The binder covers an exposed β-strand at the start of the target chain and the face of a neighbouring helix rich in charged side chains. The target is a LexA family transcriptional regulator from Enterobacterales, possibly just one domain of it.

Target sequence: MAVEVKYVVIREGEEKMSFASKKEADAYDKMLDLAEVLGDWLGTGPVALEDEMRDQMALWLAEQKDALSGILKSGKLPGAEAEEPAAASASADAEPTDAVDIKSAQKRAKVA

The starting design is a 74-residue minibinder: NNHGLPRMITVRLPAEDADGDRYRIYIIIEVNPAKREENVREFIRVLRALAKQFSADMAEKIIERGLKQILAQN

The two are predicted to dock like this:
């Protein structure tokens, strides 16, 4: 007997991403909220961005908020400051936004 | 019959925040028709564990809606 729980993040009626835990879904949901704010902020800037490009940039910035904060505070890129020779740190927690792959989430979605 | 083949039950639960379109919770159960009572028992166990992750008010809604759906579909 198999029981599976999916937390599916929805925006404008479309499934964006699914997660096995509420913690992951909440984190992604908050990241999307931040991305929306950043996208609005980018729209006030001097560069006219197409909607898709603006949204991709905003999403990336939201994913990389910690790195962005570090750059703003230090004026340096993260890699230039702390080069650890043996760090196998796989903290790629900001990667899944390269493609908003709602179709992939849909393909794994329920088939009733 | 057509309903006998799909062995998965999807329960859609309310979103936690005021914007009900933000995210949804699906519980997908592979049911064995010969074990209806065990299906319900296992679903309730999972539903209670899941509800602990929410506020008390939302947890109550989740449990009520989930129980209603599994009893109607199982």
């Amino acid at each position: 007997m198999a029981v599976e729980v999916k937390y599916v993040v929805i925006r404008e009626g479309e499934e964006k991403m699914s997660f096995a835990s509420k913690k992951e879904a909440d984190a992604y949901d908050k990241m999307l909220d931040l991305a929306e704010v950043l996208g609005d902020w980018l729209g006030t800037g001097p560069v006219a961005l197409e909607d898709e490009m603006r949204d991709q940039m905003a999403l990336w910035l939201a994913e990389q908020k910690d790195a962005l904060s570090g750059i703003l505070k230090s004026g340096k890129l993260p890699g230039a400051e702390a080069e650890e020779p043996a760090a196998a740190s796989a903290s790629a927690d900001a990667e899944p936004t390269d493609a908003v792959d709602i179709k992939s989430a849909q393909k794994r979605a329920k088939v009733a | 019959n057509n309903h006998g083949l799909p062995r998965m039950i999807t329960v859609r639960l309310p979103a936690e925040d005021a914007d009900g379109d933000r995210y949804r919770i699906y519980i997908i159960i592979e049911v064995n028709p010969a074990k209806r009572e065990e299906n319900v028992r296992e679903f309730i166990r999972v539903l209670r564990a899941l509800a602990k992750q929410f506020s008390a008010d939302m947890a109550e809604k989740i449990i009520e809606r989930g129980l209603k759906q599994i009893l109607a579909q199982n």

The binder's second strand pairs with the target's strand through backbone hydrogen bonds running from target Ala2 to Ile10. Alongside it, the binder's first helix lies over the side chains of target Val3, Val5 and Tyr7. All structures and outcomes here come from computation, with nothing measured.

## Mutant 1: Ile27His/Glu42Asp

Ile27His/Glu42Asp is predicted to bind worse than the start, which remains the working design. Binder Ile27 rests on target Val5, and Glu42 on target Met1 and Val3, but the mutant cannot be placed reliably. A polar histidine may suit the valine poorly, though either mutation could be responsible.

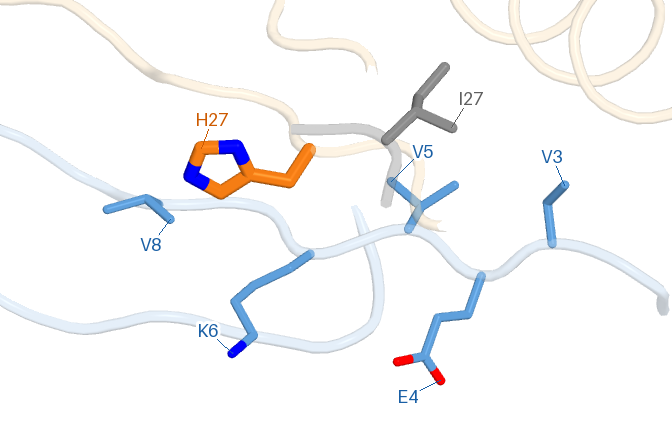
Ile27His near target Val3, Val5 and Lys6, with the old side chain gray, the new one orange and target residues blue. The close-ups each come from a single predicted structure, whose polar contacts are dashed; some don't hold up in repeat predictions, and the text doesn't count them.

## Mutant 2: Leu50Ile

Leu50Ile comes out ahead in the prediction and becomes the working design. From the binder's helix, leucine touches target Val5, whereas isoleucine reaches Tyr7 as well. Moving the branch closer to the backbone probably improves the fit while keeping the contact hydrophobic.

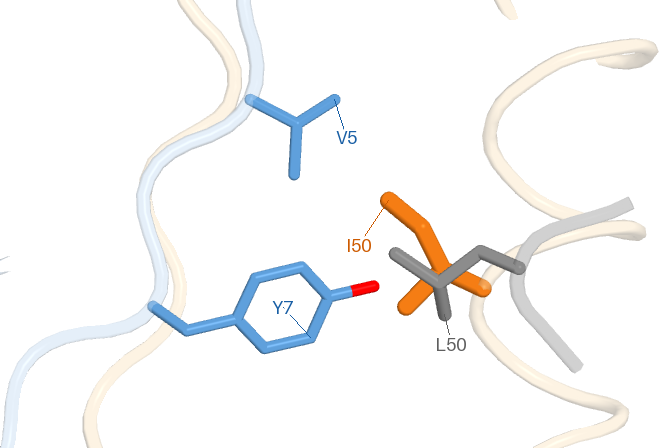
Leu50Ile beside target Val5 and Tyr7.

## Mutant 3: Asp21Leu/Ile28Val

Asp21Leu/Ile28Val underperforms in silico and is dropped. At the start of the binder's pairing strand, Asp21 grazes target Ile10, and leucine finds no lasting partner. Further along, valine keeps the backbone bond to target Glu4 but loses isoleucine's packing against Glu4 and Lys6. The two effects cannot be separated.

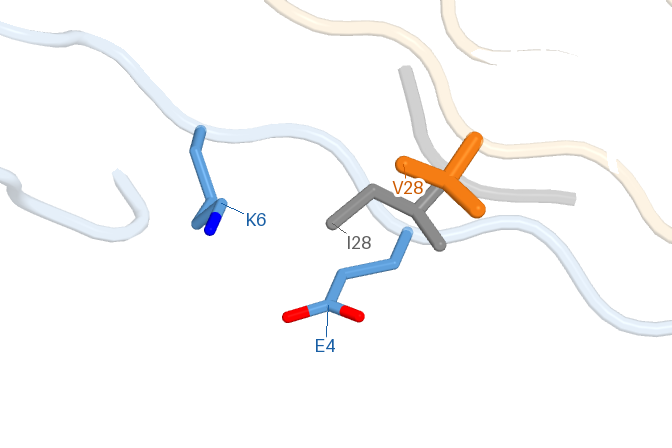
Ile28Val with target Glu4 and Lys6.

## Mutant 4: Arg24Lys/Tyr26Asp

Arg24Lys/Tyr26Asp is predicted to be tolerated, without displacing the working design. Both strand positions keep their backbone bonds, to target Val8 and Lys6, but lose their polar links to target Glu15, and the ring's packing on Val8 goes too. Binder Arg12 now forms a salt bridge with Glu15, which may compensate.

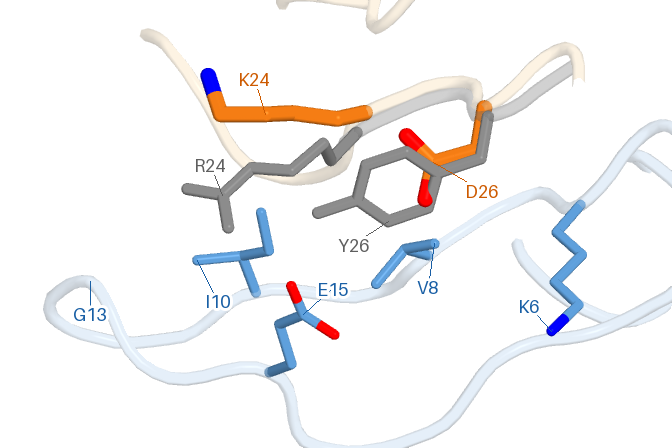
Arg24Lys/Tyr26Asp among target Lys6, Val8, Ile10 and Glu15.

## Mutant 5: Ile25Trp

Ile25Trp brings a predicted loss, so isoleucine stays. This strand residue originally lies against target Tyr7, and the indole extends to Val9, Lys22, Ala25 and Asp29 as well. The added contacts do not explain the result, although accommodating so large a ring might strain the interface.

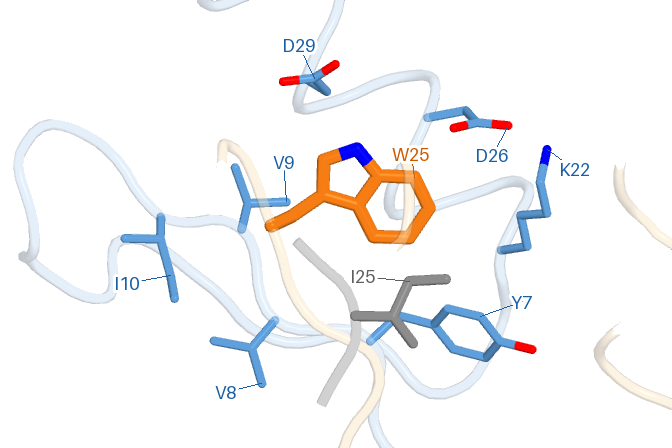
Ile25Trp near target Tyr7, Val9, Lys22 and Asp29, with the old binder laid onto the new pose.

## Mutant 6: Ile29Met/Glu42Arg

Ile29Met/Glu42Arg is predicted to be advantageous, and both mutations are carried forward. On the strand, methionine covers target Val3 as isoleucine does. On the helix, arginine trades glutamate's glancing contact with Val3 for packing against target Met1. Either flexible side chain could be settling better on this hydrophobic patch.

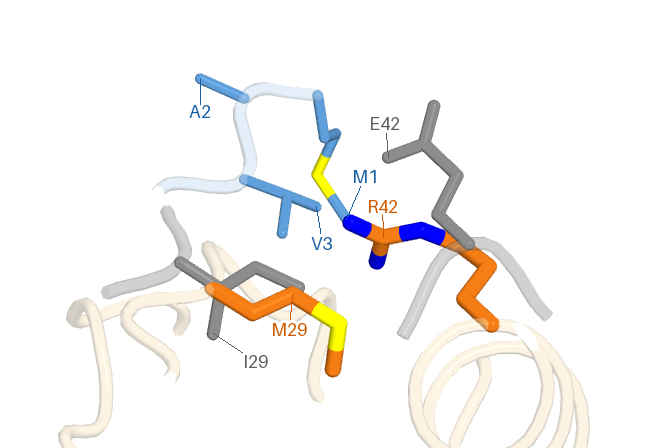
Ile29Met/Glu42Arg around target Met1, Ala2 and Val3.

## Mutant 7: Asp21Arg

Asp21Arg outperforms the working design in silico and is adopted. Where aspartate only brushes target Ile10, arginine lies along Asp29 and Lys30 of the target helix and takes over the salt bridges to Asp29 and Asp33 from binder Arg22. Binder Asp17 also gains a salt bridge to target Lys22. Matching the acidic patch seems to outweigh the nearness of target Arg11.

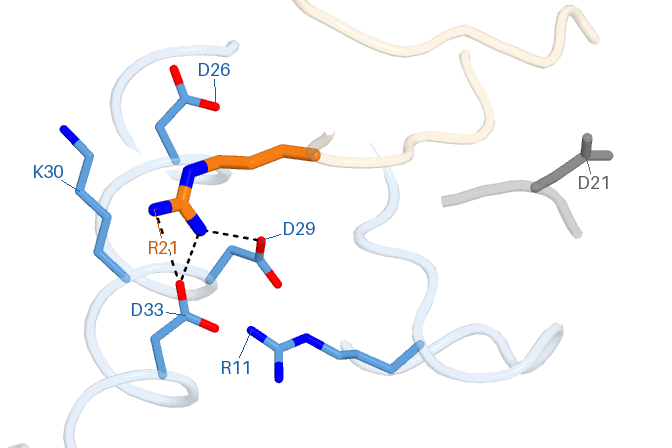
Asp21Arg with target Arg11, Asp29, Lys30 and Asp33, the old binder superposed on the new pose.

## Mutant 8: Arg21Asn/Gln53Glu

Arg21Asn/Gln53Glu comes out behind in the prediction and is set aside. Asparagine still touches target Asp29 but cannot form salt bridges. On the binder's helix, glutamate preserves glutamine's hydrogen bond to target Tyr7 and its packing on Lys22. The contacts point toward position 21, though this pair does not isolate it.

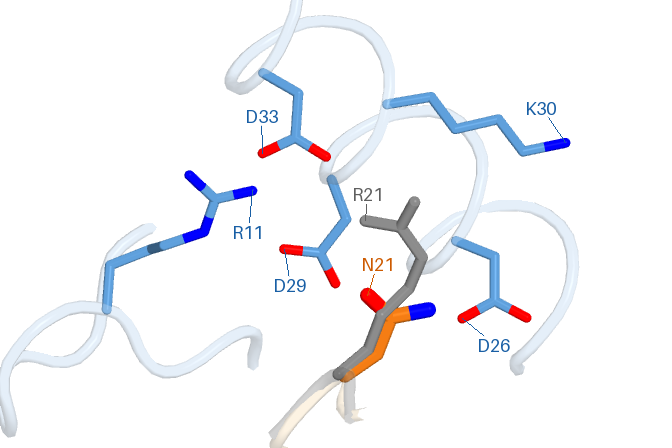
Arg21Asn facing target Asp29, Lys30 and Asp33.

## Mutant 9: Arg21Gln

Arg21Gln gives a large predicted loss, and arginine is retained. Glutamine hydrogen-bonds to target Asp29, but the salt bridges to Asp29 and Asp33 disappear, and binder Asp17 no longer packs against target Lys22. A neutral hydrogen-bond donor is apparently a poor substitute for the charge.

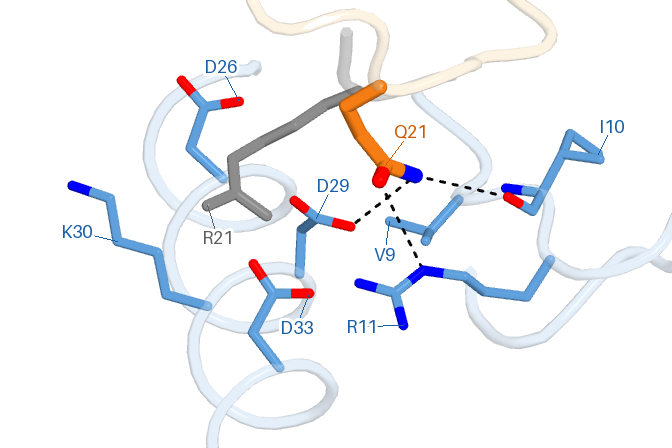
Arg21Gln near target Arg11, Asp29 and Asp33.

## Mutant 10: Glu30Phe/Ile50Tyr

Glu30Phe/Ile50Tyr is predicted to be severely damaging and is discarded. In the working design, Glu30 lies against target Met1 and pairs with the Ala2 backbone, while Ile50 sits on target Val5. The mutant has no trustworthy bound structure. Tyrosine may crowd the space over Val5, but either ring could be at fault.

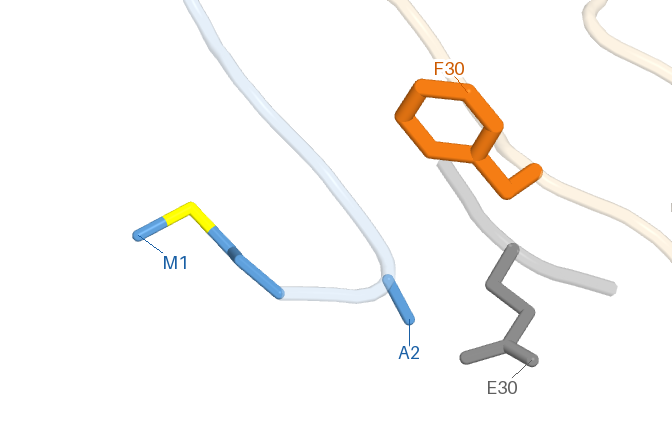
Glu30Phe beside target Met1 and Ala2.

## Mutant 11: Arg42Glu

Arg42Glu comes out level in the prediction, so Arg42 stays. Packing at this helix position shifts from target Met1 to Val3, and reversing the charge makes little difference. Since this restores the starting residue, Met29 is the likelier source of the gain from Ile29Met/Glu42Arg.

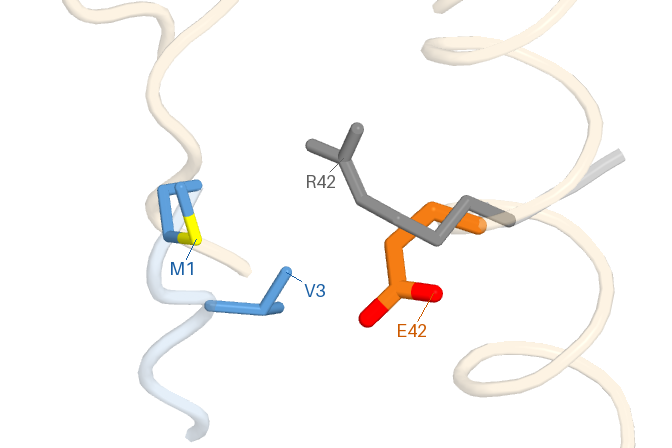
Arg42Glu with target Met1 and Val3.

## Mutant 12: Arg21Tyr

Arg21Tyr is predicted to bind far worse and is not kept. The ring hardly reaches target Asp29, arginine's salt bridges are gone, and binder Asp17 lets go of target Lys22. Bulk does not replace arginine, which again suggests that its positive charge matters.

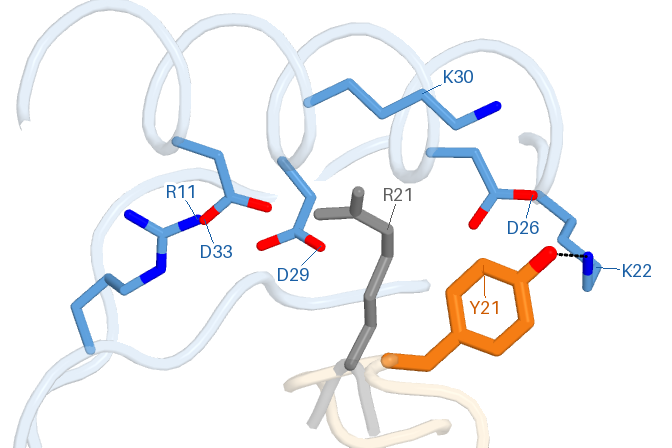
Arg21Tyr among target Lys22, Asp29 and Asp33.

## Mutant 13: Asn32Gly

Asn32Gly underperforms by a wide margin in silico, so asparagine remains. In the loop after the pairing strand, it only skims target Met1, and glycine makes no stable contact. Binder Asp17 and Tyr26 lose their packing on target Lys22 and Glu15, respectively. The local contacts explain little; glycine may loosen the binder's own structure.

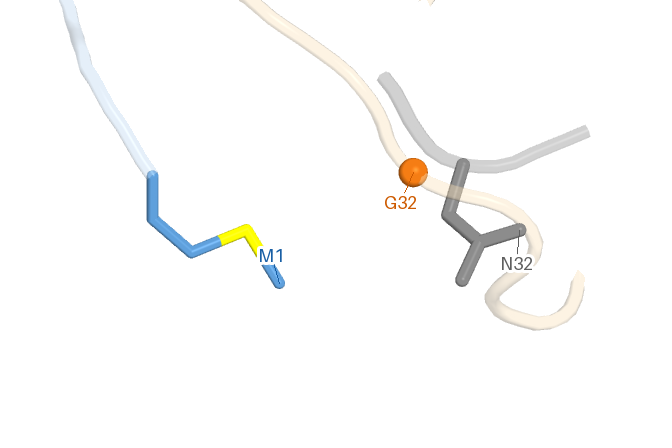
Asn32Gly near target Met1.

## Mutant 14: Val31Leu/Arg42Tyr

Val31Leu/Arg42Tyr leaves the prediction essentially unchanged and is not carried forward. At the strand's end, leucine gives up valine's faint contact with target Met1, while tyrosine covers both Met1 and Val3 where arginine covers Met1 alone. Both changes may be neutral, or they may offset each other.

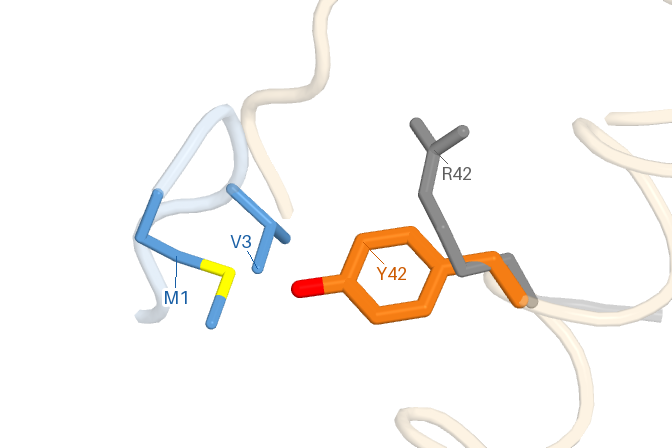
Arg42Tyr beside target Met1 and Val3.

## Mutant 15: Val31Phe

Val31Phe is predicted to be tolerated, and the working design stands. Valine's marginal contact with target Met1 goes, and phenylalanine finds no replacement. Binder Arg42 picks up target Val3, while binder Glu30 loses its backbone bond to Ala2. Position 31 appears peripheral to the interface.

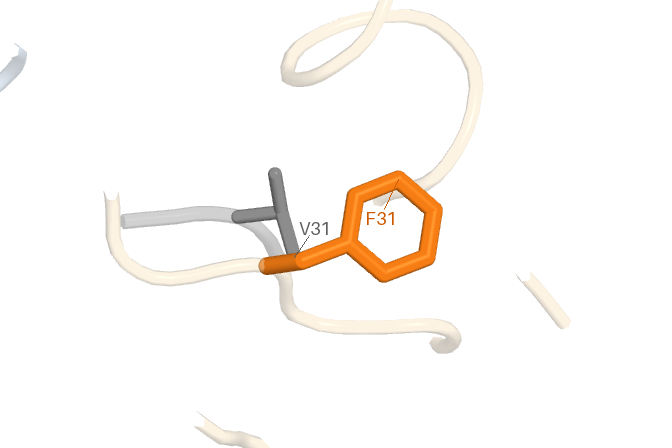
Val31Phe, with no target residue close enough to draw.

## Mutant 16: Ile28Arg

Ile28Arg performs about the same in silico, so Ile28 stays. The backbone bond to target Glu4 survives, but packing on Lys6 does not. Binder Tyr26 now leans on that lysine, and binder Ile27 on target Val5, perhaps making up the difference.

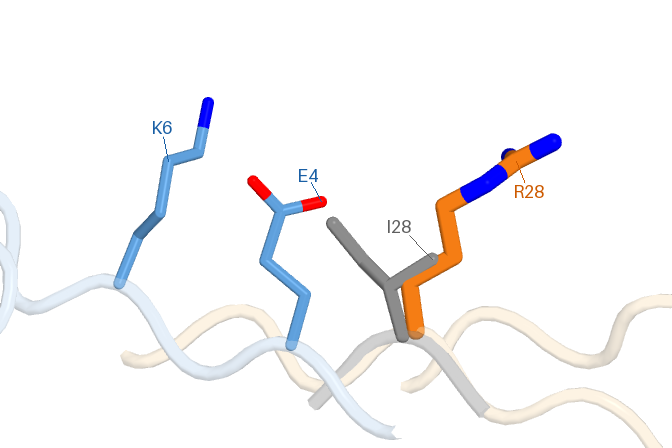
Ile28Arg alongside target Glu4 and Lys6.

## Mutant 17: Asp17Tyr

Asp17Tyr is predicted to be damaging and is dropped. From the binder's first strand, aspartate packs against target Lys22 and forms a salt bridge with it, whereas tyrosine holds no steady contact. That ion pair is probably worth more than relief from the like charge of nearby target Asp26.

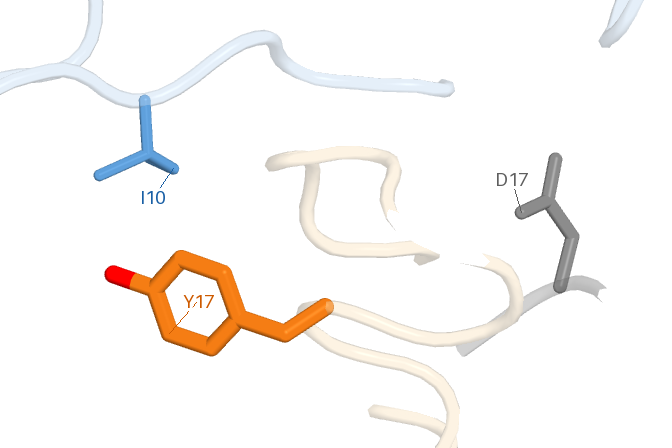
Asp17Tyr and target Ile10, with the old binder overlaid on the new pose.

## Mutant 18: Glu30Asn/Gln53Asn

Glu30Asn/Gln53Asn falls far behind in the prediction and is rejected. Binder Asn30 keeps the backbone bond to target Ala2 but leaves Met1. Binder Asn53 still touches target Lys22 but loses the hydrogen bond to Tyr7, against which binder Phe54 now packs. Both side chains are shorter, so lost reach at either could contribute.

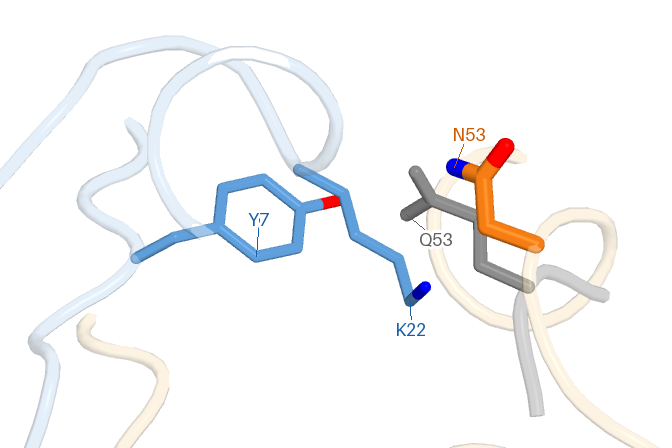
Gln53Asn with target Tyr7 and Lys22.

## What the target wants

The best design overall is mutant 7, which carries Asp21Arg/Ile29Met/Glu42Arg/Leu50Ile relative to the start. It is predicted to bind far better than the start, with a confidently modelled interface.

Its sequence: NNHGLPRMITVRLPAEDADGRRYRIYIIMEVNPAKREENVRRFIRVLRAIAKQFSADMAEKIIERGLKQILAQN

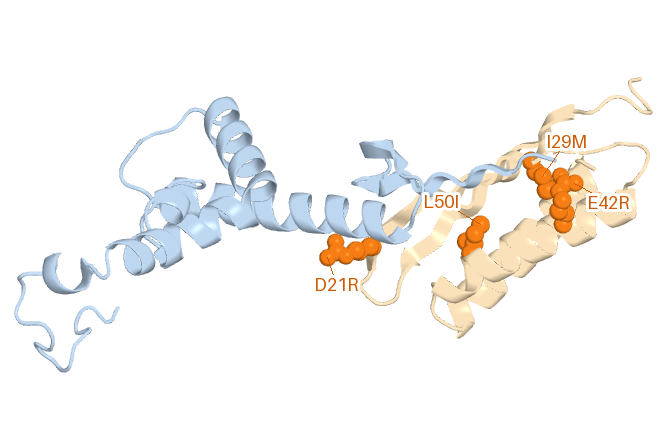
The whole final complex, with the target pale blue, the binder pale orange and side chains that differ from the start as orange spheres.

The predictions favor a binder that pairs with the target's strand through the backbone of positions 22, 24, 26, 28 and 30, and covers target Val3 and Val5 with medium-sized hydrophobic side chains such as Met29, Val46 and Ile50. Against the target helix they favor complementary charges: above all binder Arg21 for target Asp29 and Asp33, and also binder Asp17 for target Lys22. A side chain at binder position 53 long enough to hydrogen-bond to target Tyr7 looks useful, though it is never tested alone.

Binder positions 28, 31 and 42 have some freedom, as do 24 and 26 when changed together. The predictions argue against a neutral residue at 21, tyrosine at 17, tryptophan at 25, glycine at 32 and the paired aromatics at 30 and 50.